Student: The target is bacterial azurin, with this sequence: MFLAITKSASAQGSIQKVIIKSNDGMRFDLDEIKVQSGATIELTLVHTGKRTKEEMGHNFVLLQKEVEVRSFAMSVLDEKENGYIPESKEEIISFTKVIAGGESTTITFEAPPKGIYNFLCSVPGHFGLMKGKFIVE

The starting nanobody is: QVQLQESGGGLVQAGGSLRLSCAASGSIISKNIVGWYRQAPGKQREFVAISDGDLSNAAGSVKGRFTISRDNAKNTVYLQMNSLEPEDTAVYYCNVIVEKTQYWGQGTQVTVSA

Predicted structure:
Amino acid sequence: MFLAITKSASAQGSIQKVIIKSNDGMRFDLDEIKVQSGATIELTLVHTGKRTKEEMGHNFVLLQKEVEVRSFAMSVLDEKENGYIPESKEEIISFTKVIAGGESTTITFEAPPKGIYNFLCSVPGHFGLMKGKFIVE
Amino acid sequence: QVQLQESGGGLVQAGGSLRLSCAASGSIISKNIVGWYRQAPGKQREFVAISDGDLSNAAGSVKGRFTISRDNAKNTVYLQMNSLEPEDTAVYYCNVIVEKTQYWGQGTQVTVSA
Repeated sequence: MFLAITKSASAQGSIQKVIIKSNDGMRFDLDEIKVQSGATIELTLVHTGKRTKEEMGHNFVLLQKEVEVRSFAMSVLDEKENGYIPESKEEIISFTKVIAGGESTTITFEAPPKGIYNFLCSVPGHFGLMKGKFIVE
Repeated sequence: QVQLQESGGGLVQAGGSLRLSCAASGSIISKNIVGWYRQAPGKQREFVAISDGDLSNAAGSVKGRFTISRDNAKNTVYLQMNSLEPEDTAVYYCNVIVEKTQYWGQGTQVTVSA
């Protein structure tokens, strides 16, 4: 996991790798991710299943502070052509494309300020089971 | 042990309406995420509509024509389908998420003739 970092020796520039898995059962393997403030996050979403993107595709969407999963997920149900991501990115810190079973995708982003954030899969119908907390400490 | 039973499917001409029902065992509809999915011949199952508390919405292809609703006293969720098109022909399934477990009904056939 990360850190270990002494706060003065690596106050910035540390890279924290995160792997989160999704599957044909419509689940993430984690409901909580902890990262350190100041880190650069390299997050890889893995789809361990076999189903197609249309049948059981998944993404990872990290929401801005205080954005609620339910209202966000309901607002993007028509955004299939945009990978279920709204045109306005005001509520989003970072997001992946939708991937099929057997695929992986990696995003890199700076850890947001210290706090607790929500993440989800925004593919329609998935948020009830596919959500969690992203904790920056 | 959640049990779901769909009903209300059938044959209807294009432009017609149907209301699907999904009766659940126990008193689970009022407190949980409920939804409708469908699978057309030769296609994969796709999302139709979802309700969670006082929020609801539908897939773009059926938005404005299909409406999900609940009757908490009857522990039943409905899908009102208006302005039906032949492309709406499918088996329709209801779905409920209870305590992180997903439950499906057996499905009801809807057939829309030209």

Tutor: Every structure and binding change here is computed, from a model's prediction of each variant's interface, and none is measured.

Student: Numbering each chain sequentially, what does L55F in the nanobody's CDR2 do?

Tutor: Predicted binding is sharply reduced. Leu55 rests against Arg70 and Met74 on a target helix, while the Phe variant has no reliable placement. A rigid ring may fit that surface poorly. The starting design stays.

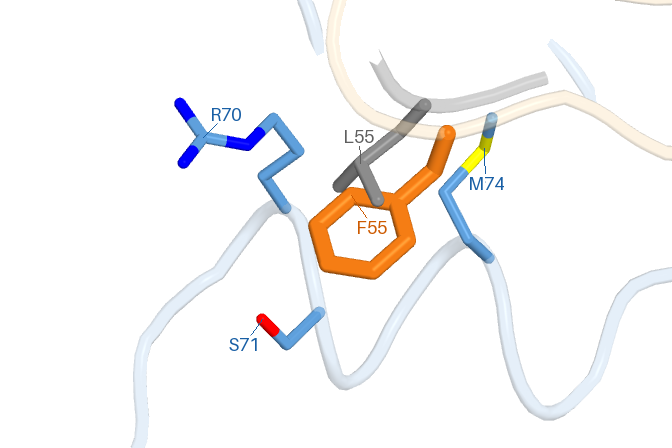
L55F beside the target's Arg70, Ser71 and Met74, with the old side chain gray, the new one orange and target residues blue. Dashes in these pictures mark polar contacts in a single prediction; a bond that most other predictions lack is treated as absent in the text.

Student: What about I97L, in CDR3?

Tutor: Predicted affinity increases greatly. Like Ile, Leu packs against the target's helical Gly128 and Leu129, but it branches farther from the backbone, which may suit that surface better. Elsewhere, the binder's Ile50 trades the target's Phe127 for Leu77 and Pro124, and the binder's Glu46 comes near the target's like-charged Glu54. This becomes the best design so far.

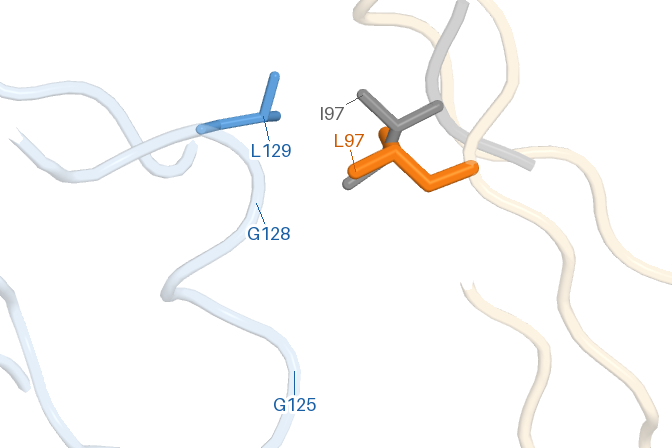
I97L with the target's Gly125, Gly128 and Leu129.

Student: And L97W at the same position?

Tutor: It is predicted to be strongly deleterious. Leu's fit against the target's Gly128 and Leu129 gives way to an uncertain complex, perhaps because the indole is too large. Leu97 stays.

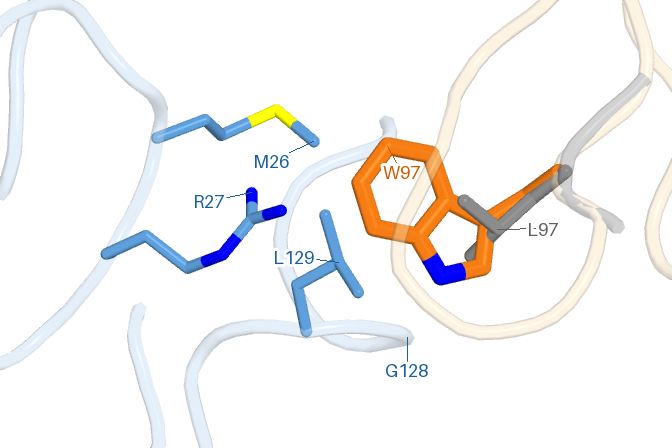
L97W laid onto the earlier design's pose, with the target's Met26, Arg27, Gly128 and Leu129.

Student: How does D54Y in CDR2 fare?

Tutor: It is predicted to diminish binding greatly. Asp54 forms a salt bridge with the target's Arg70, which neutral Tyr cannot make, and the variant finds no dependable pose. The negative charge probably matters, so Asp54 remains.

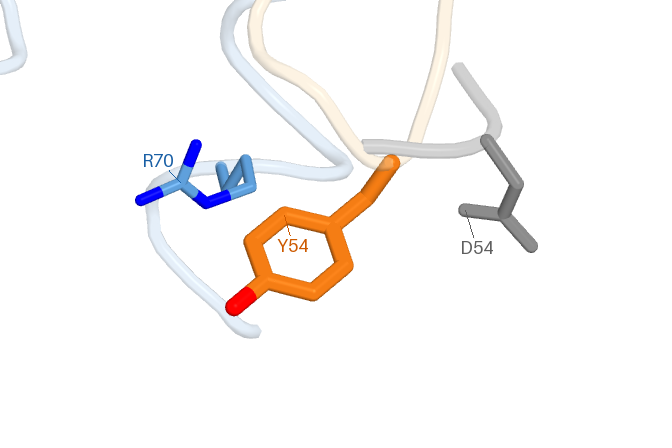
D54Y with the target's Arg70.

Student: What happens with L55K?

Tutor: Predicted affinity decreases steeply, and the docking becomes uncertain. Lys would put a positive charge where Leu touches the target's Arg70 and Met74. Repulsion is plausible, but neutral Phe also does badly, so losing Leu's shape may be enough.

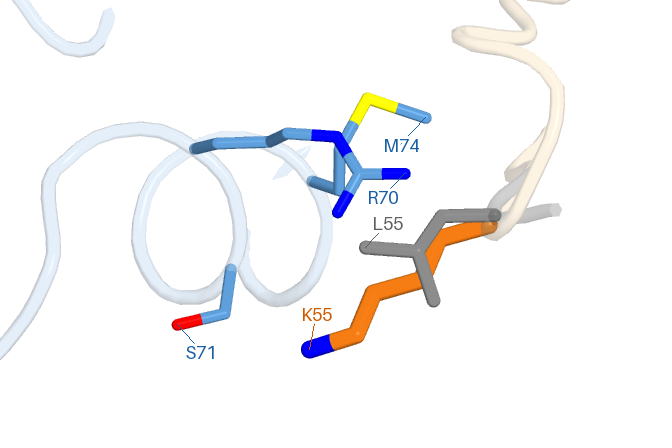
L55K overlaid on the earlier design's pose, with the target's Arg70, Ser71 and Met74.

Student: And N57W, also in CDR2?

Tutor: Predicted binding is much reduced. Asn57 hydrogen-bonds to the backbone of the target's Met74 and leans on Leu77 in the following loop. With Trp, no convincing arrangement emerges, possibly for lack of room so near the target's backbone. The mutation is dropped.

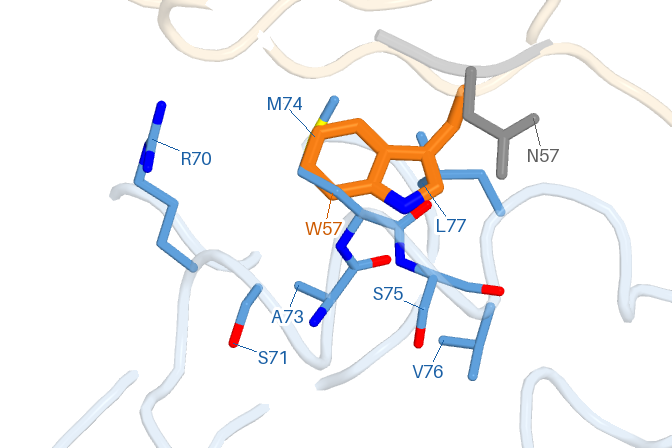
N57W placed on the earlier design's pose, with the target's Arg70, Ser71 and Ala73 through Leu77.

Student: What about A58K in CDR2 together with L97F?

Tutor: The pair is predicted to be highly deleterious. Ala58 only grazes the target's Leu77 and Asp78, Leu97 sits on Gly128 and Leu129, and the double mutant has no trustworthy pose. A ring at 97 would echo the Trp result, but this trial cannot separate the mutations. Neither is kept.

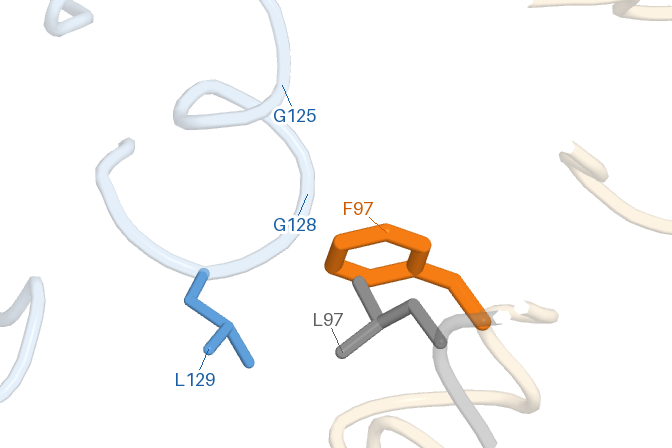
L97F with the target's Gly125, Gly128 and Leu129.

Student: What does V98A in CDR3 do?

Tutor: Predicted affinity decreases markedly, leaving the binding mode unresolved. Val98 has no lasting contact with azurin, so the contacts don't explain this. Its side chain might support the loop that presents Leu97.

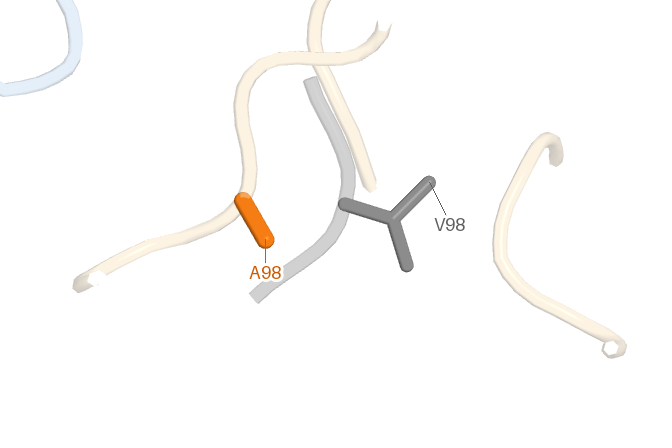
V98A, with no target residue close enough to be drawn.

Student: And A58S combined with V98Y?

Tutor: Predicted binding is improved, and both mutations enter the best design so far. Ser58 merely brushes the target's Leu77 and Asp78, as Ala did, and Tyr98, like Val, makes no persistent target contact. The gain may arise within the nanobody, and neither mutation can be credited alone.

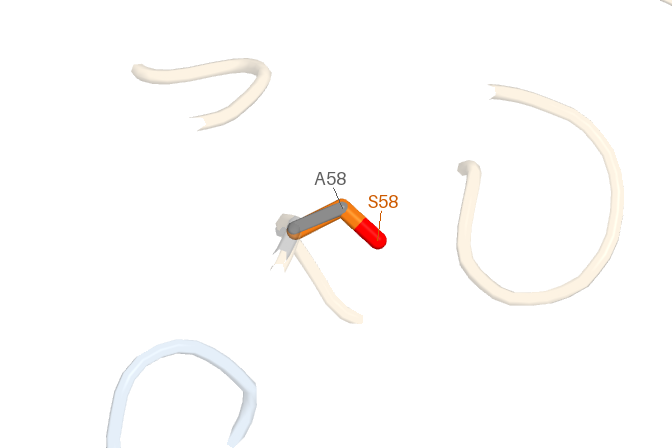
A58S, with no target residue near enough to be shown.

Student: How about G53H with N57I, both in CDR2?

Tutor: Together they are predicted to diminish binding severely. Gly53 hardly reaches the target's Arg70, while Asn57 touches Met74 and Leu77, and the variant cannot be placed with confidence. His could strain the loop, or branched Ile could crowd the target. Both are discarded.

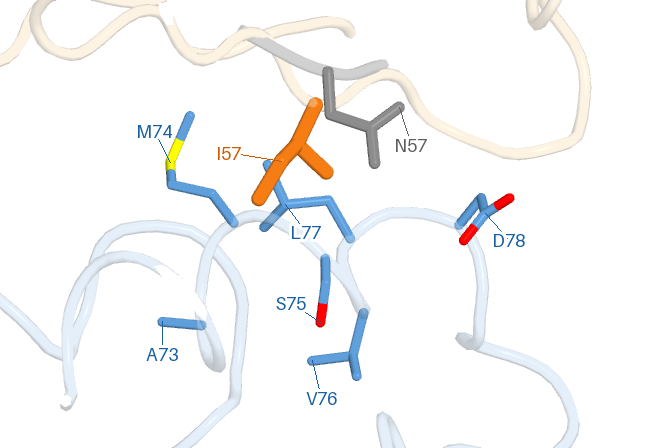
N57I superimposed on the earlier design's pose, with the target's Ala73 through Asp78.

Student: What if position 97 goes back, with L97I?

Tutor: Predicted affinity decreases substantially. Ile still touches the target's Leu129 but loses Gly128, and the binder's Lys63 stops packing against the target's Asp78. Leu now beats its isomer in two backgrounds, which suggests that shape matters here beyond hydrophobicity. Leu97 is retained.

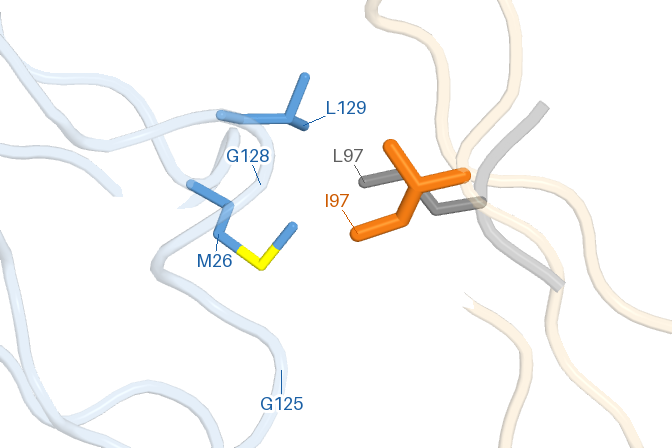
L97I with the target's Met26, Gly125, Gly128 and Leu129.

Student: What comes of D52V in CDR2?

Tutor: It is predicted to be very deleterious. Asp52 holds the target's Arg70 through a salt bridge and a backbone hydrogen bond, and packs against Arg70, Met74 and Phe127. Val has no charge to offer, which may be why no clear pose forms.

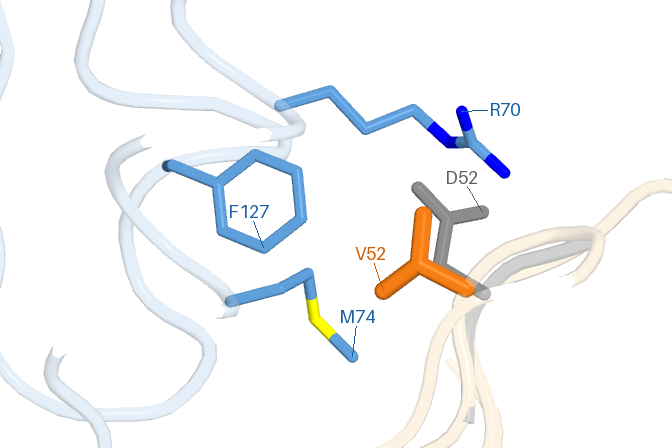
D52V laid onto the earlier design's pose, with the target's Arg70, Met74 and Phe127.

Student: And L55V together with S56T?

Tutor: Predicted binding is greatly reduced, with the complex poorly defined. Shorter Val may not reach the target's Arg70 and Met74 as Leu does. Ser56 only skims Met74, but Thr adds a second beta-branched residue to CDR2, so either could be responsible. Neither carries forward.

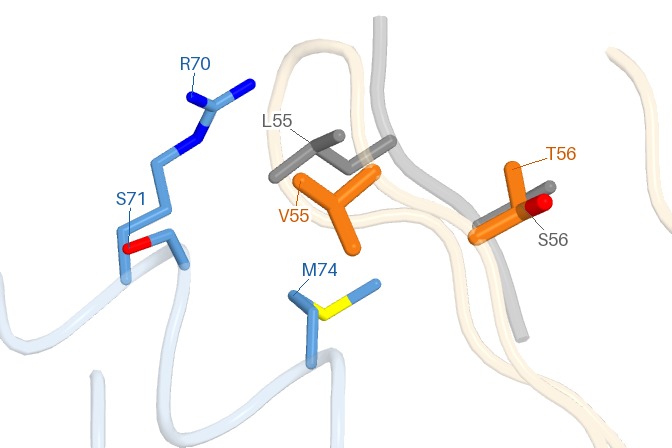
L55V and S56T overlaid on the earlier design's pose, with the target's Arg70, Ser71 and Met74.

Student: What does D52N do?

Tutor: Predicted affinity again decreases sharply, without a credible pose. Asn keeps nearly the shape of Asp and can still hydrogen-bond, but it cannot form the salt bridge to the target's Arg70. Taken with Val, this points to the charge as the key feature. Asp52 stays.

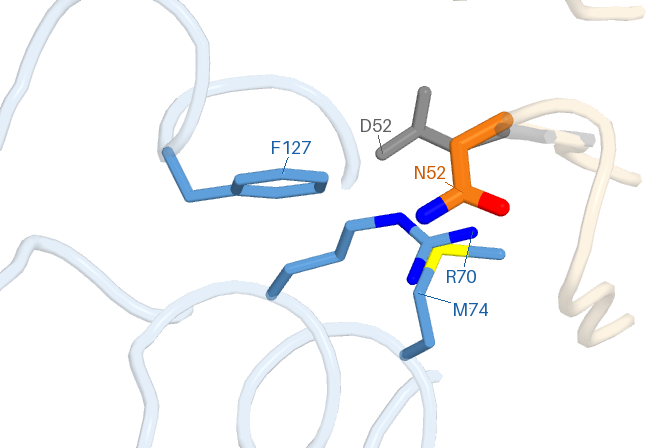
D52N placed on the earlier design's pose, with the target's Arg70, Met74 and Phe127.

Student: Next, I50A with A59G in CDR2?

Tutor: This combination is predicted to diminish binding heavily, and its orientation on azurin is uncertain. Ile50 packs on the target's Met74 and Pro124, whereas Ala59 scarcely meets Leu77 and Asp78. Ala50 could leave a hydrophobic gap and Gly59 could loosen the backbone, but their effects aren't separable. Both are set aside.

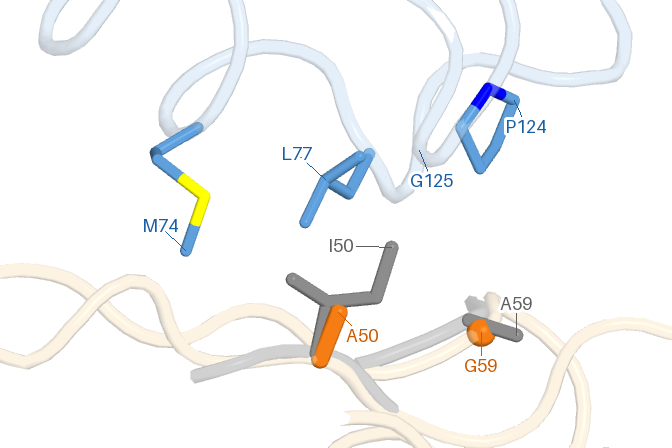
I50A and A59G superimposed on the earlier design's pose, with the target's Met74, Leu77, Pro124 and Gly125.

Student: How does N57L fare?

Tutor: Predicted binding is reduced by a wide margin, and no firm pose is found. Leu cannot make Asn's side-chain hydrogen bond to the target's Met74 backbone, and it is somewhat bulkier. Being hydrophobic next to the target's Leu77 is apparently not enough.

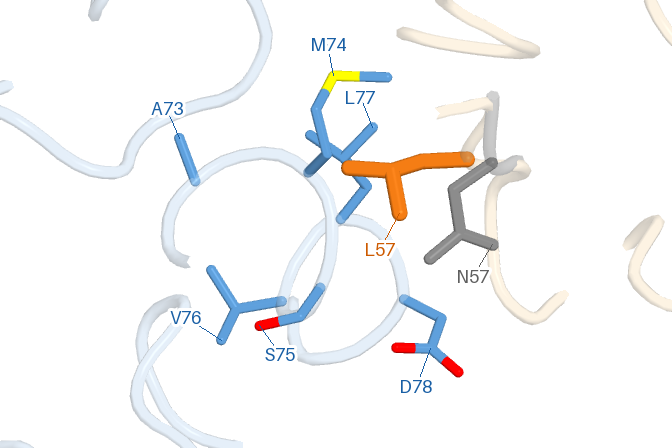
N57L laid onto the earlier design's pose, with the target's Ala73 through Asp78.

Student: And N57G?

Tutor: It is predicted to be beneficial, and joins the best design so far. Gly gives up the hydrogen bond and only lightly touches the target's Met74 and Leu77, while the binder's framework Gln44 gains packing on the target's Thr52. So that hydrogen bond appears dispensable. Crowding or backbone preference better explains why Gly does well here and larger residues do poorly.

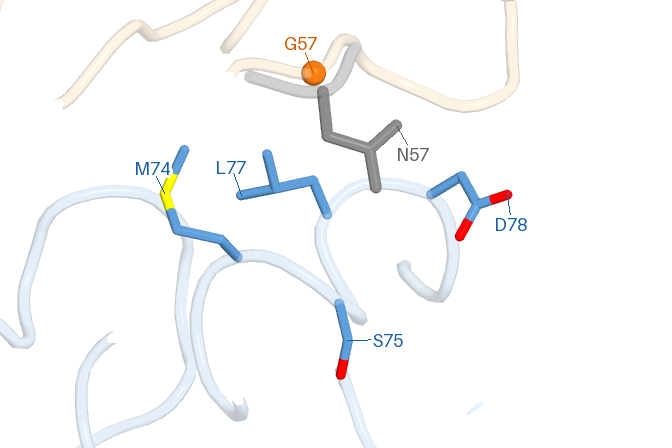
N57G with the target's Met74, Ser75, Leu77 and Asp78.

Student: What about Q102P in CDR3?

Tutor: Predicted affinity decreases. Gln102 lies against Met26 in a target loop, and Pro makes no consistent contact, although the binder's Asp52 gains packing on the target's Arg70. Pro may be too short or may constrain CDR3, so Gln102 stays.

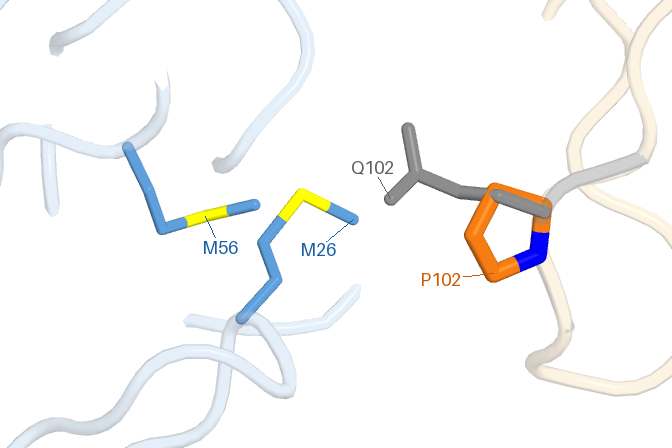
Q102P with the target's Met26 and Met56.

Student: Which design is best overall?

Tutor: The one carrying N57G, A58S, I97L and V98Y. Its predicted binding is greatly improved over the start, and its interface is modelled with confidence. Its sequence is: QVQLQESGGGLVQAGGSLRLSCAASGSIISKNIVGWYRQAPGKQREFVAISDGDLSGSAGSVKGRFTISRDNAKNTVYLQMNSLEPEDTAVYYCNVLYEKTQYWGQGTQVTVSA

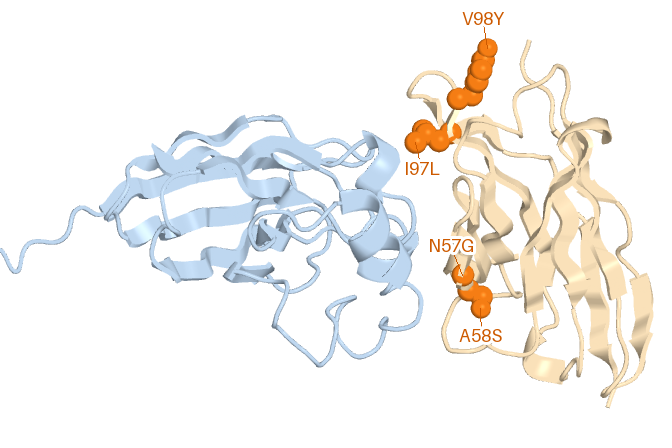
The final complex, with azurin pale blue, the nanobody pale orange and side chains that differ from the start as orange spheres.

Student: So what does this target want from a binder?

Tutor: The predictions favor acidic residues at binder positions 52 and 54, both paired with the target's Arg70, and medium-sized aliphatic ones on the hydrophobic surface nearby. The binder's Leu55 covers the target's Arg70 and Met74, Ile50 meets Met74 and Leu77, and Leu97 fits Gly128 and Leu129. Gly is preferred at binder position 57 and Gln over Pro at 102, while Ser58 and Tyr98 are supported only as a pair.

Other modelled contacts go untested by mutation. The binder's Ile33 packs on the target's Phe127, Phe47 on Leu77 and Pro124, and Lys100 on Leu129. The binder's Gln44 hydrogen-bonds to the target's Thr52, while its Glu46 and Lys63 form salt bridges with the target's Lys80 and Asp78.

The predictions argue against neutralizing Asp52 or Asp54, putting Phe or Lys at 55, adding bulk at 57, using Trp or Ile at 97, and trimming 98 to Ala.